Engineer: The target is an LTD domain-containing protein from Syntrophomonadaceae, possibly just one domain of it: MSRKIVIKAISNSPGGKDPNFRLTDEWVCIKNEGTTTENMANWILLNRKPDNKHYYHFHFPARVGNRPMELKPGQSVYVITGHGEDAFVPGDESGPGQFFFYRNFDHFIWNEPGDKALLYSYNHPTVDKESFELVSSKVITE

The starting binder is a 92-residue minibinder: MKRRKEILRRIEKLIEGFSPEQKEEGESLIALFFFLIDEFPGSEFPEILDFLEYMLSYFERLLPDEDYDFIYEEFYNIYNAAYREAYRRARR

Where do they meet?

Analyst: Binder helix 2 lies across target strand residues N42, I44, H59, Y120, Y122 and F132, reaching loop residues R63 and V127 and helical K129. Helix 3 meets target Y55 and H57, and helix 1 touches V127. All structures and binding effects here are computed; none are measured.

Engineer: Should I expect the binder mutations E25D/E44K to boost binding?

Analyst: No, expect a steep decline. Originally, E25 on helix 2 only grazes target N42 and H59, and E44 on helix 3 grazes N52. The mutant cannot be placed reliably. Lysine might be repelled by the target's nearby R48 and K53, but that is inference.

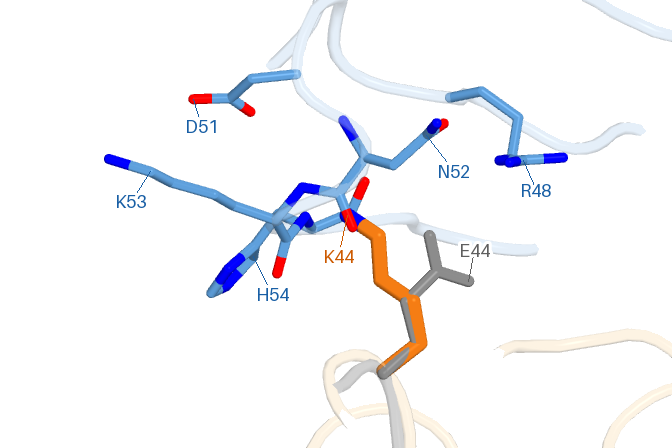
E44K overlaid on the earlier pose near target R48, N52 and K53, with the old side chain gray, the new one orange and target residues blue. In every panel, a dashed line is a polar contact in that particular model; the description keeps to bonds found in a majority of the models.

Engineer: Would L29H/E47D be worth keeping?

Analyst: No, predicted binding declines. Histidine at 29 still meets target H59, but the shorter aspartate at 47 loses glutamate's contact with Y55. Binder L36 gains target L46, while E21 lies less closely against R63. Lost reach at 47 or added polarity at 29 could be responsible.

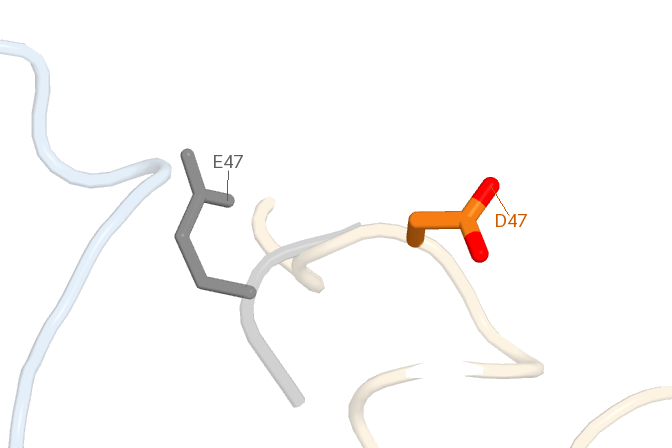
E47D with the old binder overlaid on the new pose and no target residue close enough to draw.

Engineer: What happens when the binder carries E21D/F40N?

Analyst: Binding probably stays level. On helix 2, aspartate gives up E21's contact with target A62 and its salt bridge to R63. In the binder's loop, F40 rests against target R48 and Y55, whereas asparagine meets K53 and hydrogen-bonds to H54's backbone. Gains may offset losses, so the starting design stays.

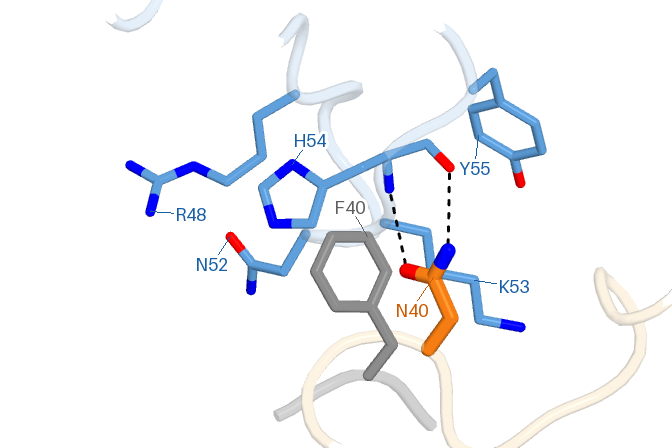
F40N beside target R48, K53, H54 and Y55.

Engineer: Does E24L/S28R make this a weaker binder?

Analyst: Yes, much weaker by prediction, with no dependable bound arrangement. Beforehand, both helix 2 residues lie against target Y122, and S28 hydrogen-bonds to N42 and H59. Arginine may be too large for serine's space, though E24L could also contribute.

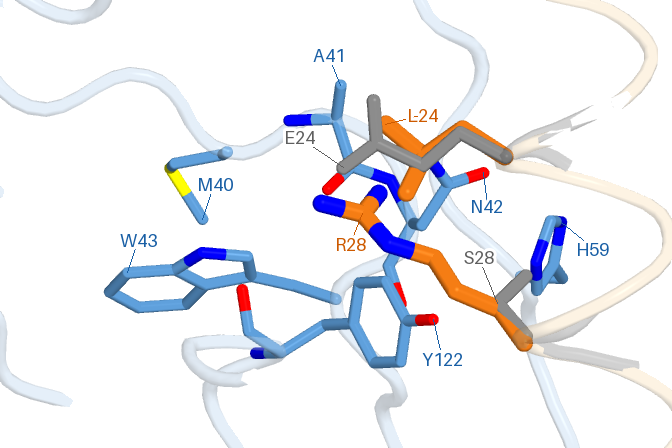
S28R and E24L overlaid on the earlier pose near target N42, H59 and Y122.

Engineer: Is binding preserved in E25Q/A31S?

Analyst: No, it is predicted to fall sharply. Glutamine at 25 brushes target N42 and H59 just as glutamate does. A31, in helix 2, nestles against target V127, D128 and F132, but serine keeps only F132. A hydroxyl may suit this largely greasy niche poorly.

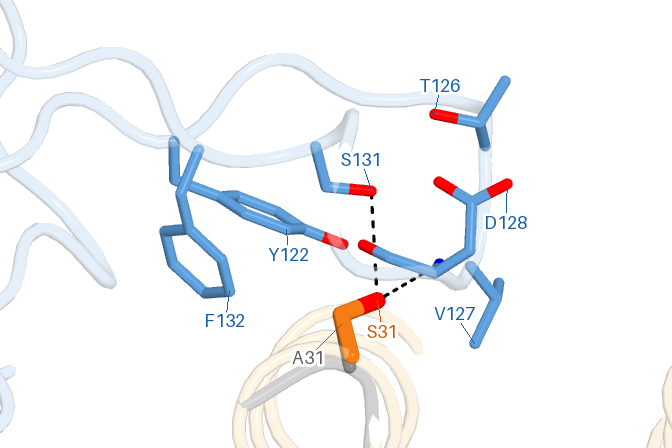
A31S beside target V127, D128 and F132.

Engineer: Sort E21R/L36N into stronger, weaker or no change.

Analyst: Far weaker, as modelled, and its placement is too uncertain to read contacts. Arginine puts a positive charge where E21 pairs with target R63, and asparagine replaces the helix 2 leucine touching target Y55. Both charge repulsion and lost hydrophobic contact are plausible.

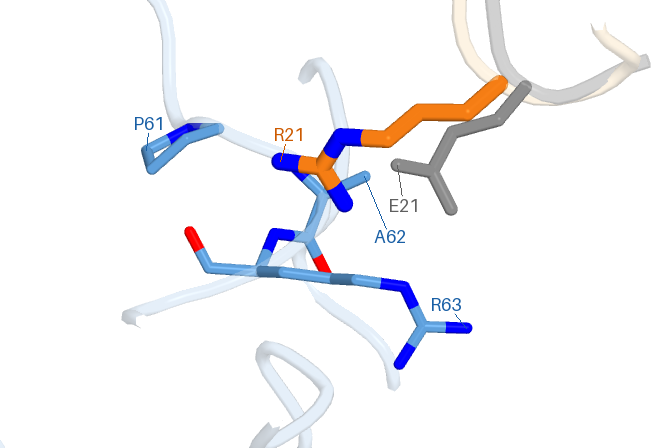
E21R overlaid on the earlier pose near target P61, A62 and R63.

Engineer: Should I expect a boost from A31K/E39Y?

Analyst: No, expect a large drop. Lysine leaves alanine's niche and touches target S131 instead. Tyrosine loses E39's salt bridge to target K129 and finds no lasting partner. Binder L8, E27 and I30 all lose V127, suggesting that the long lysine pushes that target loop away.

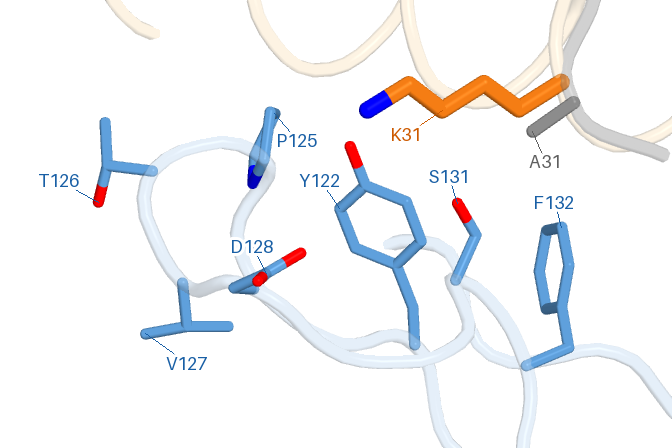
A31K near target V127, D128, S131 and F132.

Engineer: If L8V/E25T were adopted, would it help?

Analyst: Yes, predicted binding improves, making this the best design so far. Valine on helix 1 keeps leucine's contact with target V127. Threonine skims N42 and A62 rather than N42 and H59, and binder E27 gains a hydrogen bond to target H124. These modest shifts don't clearly explain the gain.

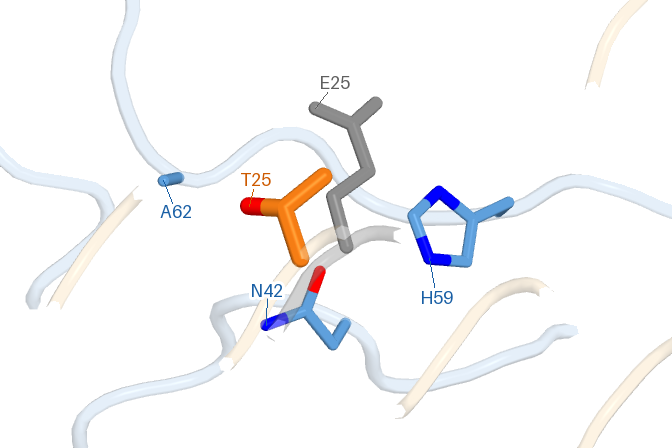
E25T beside target N42, H59 and A62.

Engineer: What happens to that design with E21N/E24D?

Analyst: Binding probably deteriorates badly. Neutral asparagine cannot keep the salt bridge to target R63. E24 now rests against target Y122 and H124, while aspartate only brushes N42 and Y122. Binder E44 also loses a hydrogen bond to H54. Since E21D/F40N loses the same bridge without a predicted decline, I wouldn't blame the bridge alone.

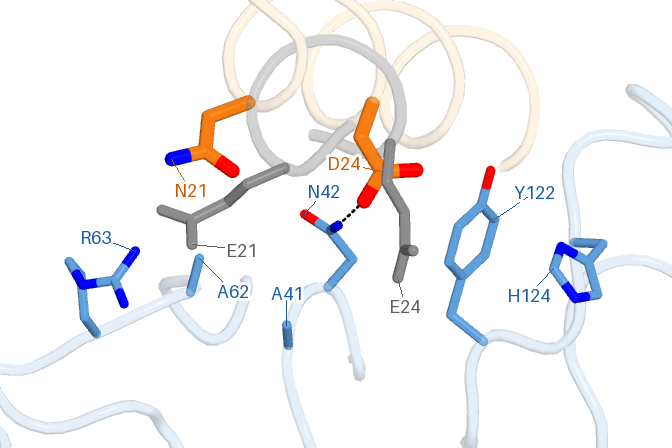
E24D and E21N near target N42, R63, Y122 and H124.

Engineer: Would S28A/L32F weaken it?

Analyst: Not weaker; it is predicted to be stronger, and becomes the best design so far. Alanine sheds serine's hydrogen bonds but stays against target N42 and Y122. At 32, in helix 2, phenylalanine keeps target I44 and F132, trading H59 for L46 and Y120. Binder Y54 gains a hydrogen bond to H59, though E27 and E44 lose theirs to H124 and H54. The ring plausibly fills the hydrophobic patch better, but the mutations share the credit.

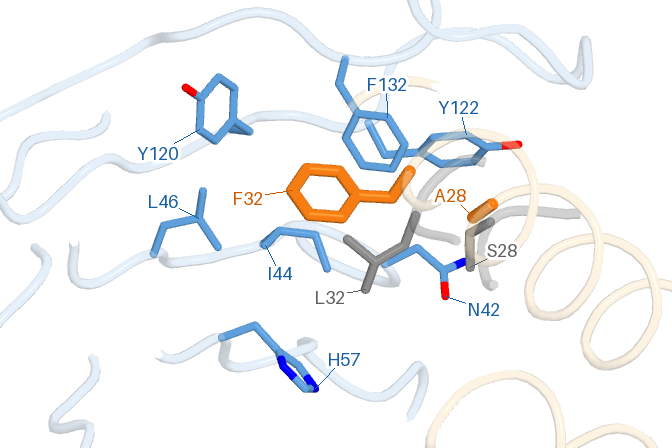
L32F and S28A among target N42, I44, L46, Y120, Y122 and F132.

Engineer: Does binding survive E21W/L29Q?

Analyst: The prediction is a severe reduction. Tryptophan holds neither A62 nor R63 on the target, and glutamine loses leucine's contact with H59. The binder shifts, with E24 leaving target Y122 and F32 leaving L46. New contacts elsewhere apparently don't compensate.

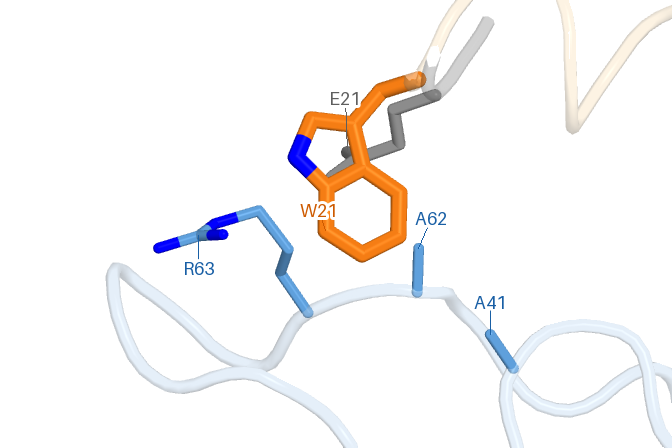
E21W near target A41, A62 and R63.

Engineer: Which bin does D50N/Y54T belong in: stronger, weaker or unchanged?

Analyst: Weaker, by prediction. Both sit on helix 3, where position 50 grazes target H57 either way. Binder Y54 lies against H57 and H59 and hydrogen-bonds to the latter, but threonine just brushes H57. Losing the ring's reach is the likelier cause.

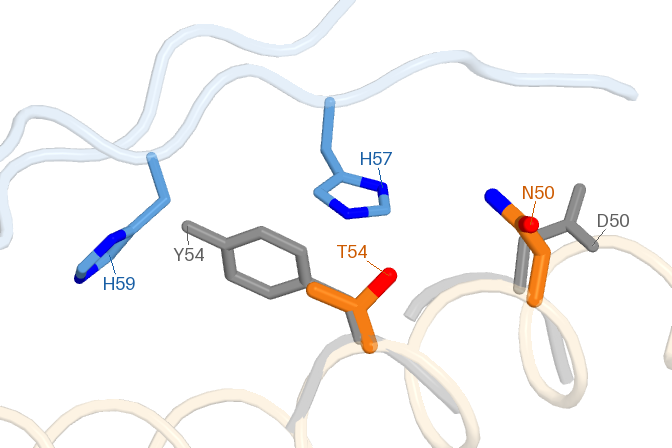
Y54T and D50N near target H57 and H59.

Engineer: Should I expect F32L/F34I to strengthen binding?

Analyst: No, expect a decline. Leucine keeps target I44 and F132 but loses L46 and Y120. Further along helix 2, isoleucine drops F34's contact with V127. That fits a preference for a ring at 32, though the second mutation prevents a clean test.

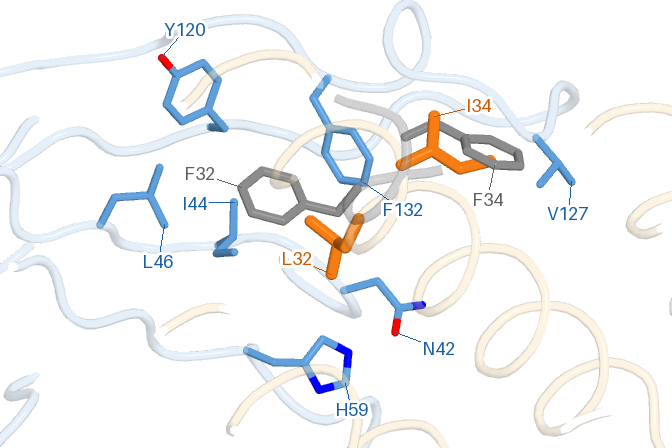
F32L and F34I near target I44, L46, Y120, V127 and F132.

Engineer: Is E21R/E27P worth adopting?

Analyst: No, computed binding falls steeply. Arginine loses target A62 and R63, and proline makes only glancing contact with Y122 and V127, where E27 rests against V127. The binder moves, pulling L29 off target H59 and F32 off L46. Proline may distort helix 2, while arginine may repel R63.

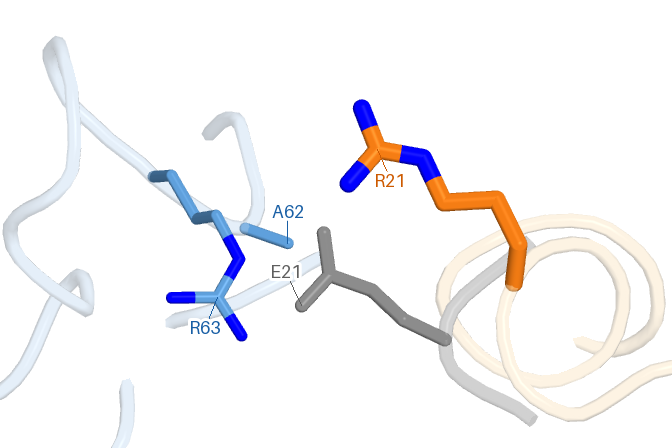
E21R near target A62 and R63.

Engineer: What happens with F35L/E47F?

Analyst: Binding probably improves, so this becomes the best design so far. Leucine on helix 2 keeps target Y120 and K129 and adds F132. Phenylalanine on helix 3 keeps H54 and Y55 and adds K53. Flexible leucine may fit more closely, and the ring may cover more of the target's loop, but their effects can't be separated.

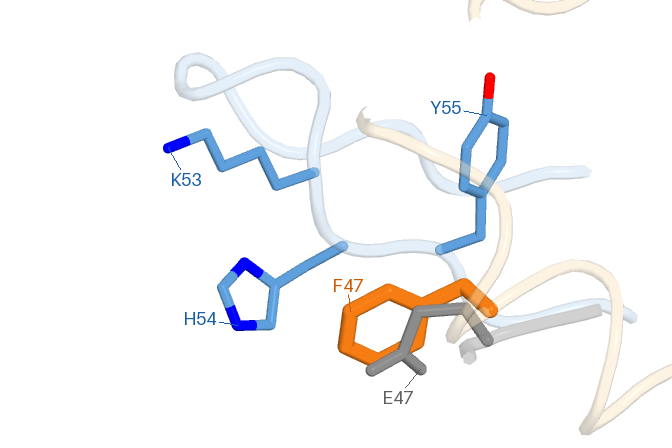
E47F beside target K53, H54 and Y55.

Engineer: Does E27K/E44D make it weaker?

Analyst: Not weaker, just about equivalent in the prediction, so it isn't carried forward. Lysine touches target V127 as glutamate does, suggesting charge matters little there. In this design, E44 forms a salt bridge with target R48 and hydrogen-bonds to Y55. Aspartate retains both, losing only N52.

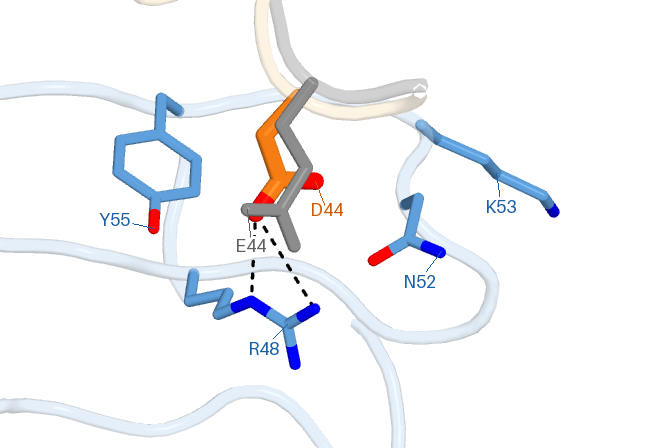
E44D beside target R48, N52 and Y55.

Engineer: Is binding preserved in F32P/Y54D?

Analyst: No, a large loss is expected, and no trustworthy complex emerges. The mutant removes the ring contacting target I44, L46, Y120 and F132, along with the one contacting H57 and H59. Proline could also disrupt the middle of helix 2.

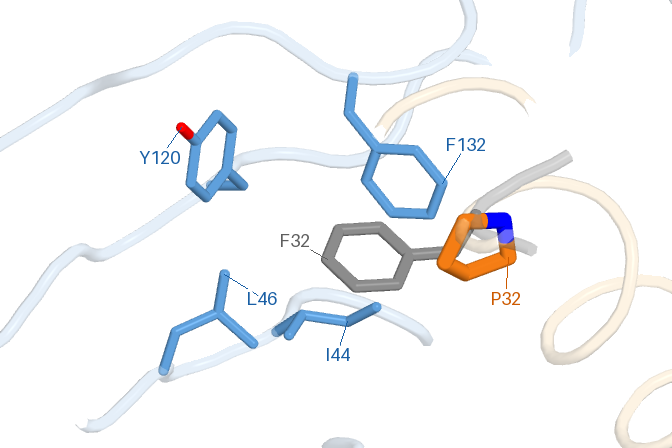
F32P near target I44, L46, Y120 and F132.

Engineer: Which design is best overall?

Analyst: The one carrying L8V/E25T/S28A/L32F/F35L/E47F, predicted to bind far better than the start, with a confidently modelled interface: MKRRKEIVRRIEKLIEGFSPEQKETGEALIAFFFLLIDEFPGSEFPFILDFLEYMLSYFERLLPDEDYDFIYEEFYNIYNAAYREAYRRARR

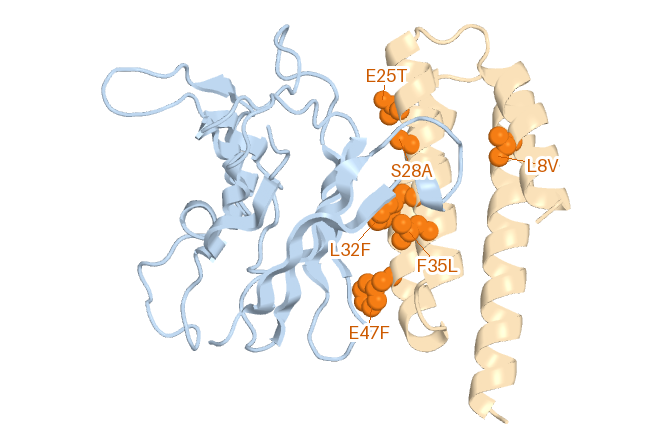
The whole final complex, with the target pale blue, the binder pale orange and side chains that differ from the start as orange spheres.

Engineer: So what does this target want from a binder?

Analyst: The predictions favor a hydrophobic center on helix 2, with F32 and L35 covering the target patch of I44, L46, Y120 and F132, and L29 against H59. Beside them, they favor small alanines at 28, facing target N42 and Y122, and at 31, facing V127 and F132. Binder V8 and I30 also meet V127, and T25 hydrogen-bonds to N42 in the final model.

On helix 3 they favor aromatics: F47 against target K53, H54 and Y55, F51 against I44 and H57, and Y54 against H57 and H59. Around the rim, binder acids at 21, 39 and 44 pair with target R63, K129 and R48, and E24 reaches Y122. Position 44 appears to accept either acid, and 27 either charge.

The predictions argue against long side chains at 28 or 31, serine at 31, prolines in helix 2, positive charges at 21 or 44, and shrinking 24, 32, 47 or 54. Every mutant pairs two mutations, so these single-position preferences remain inferences.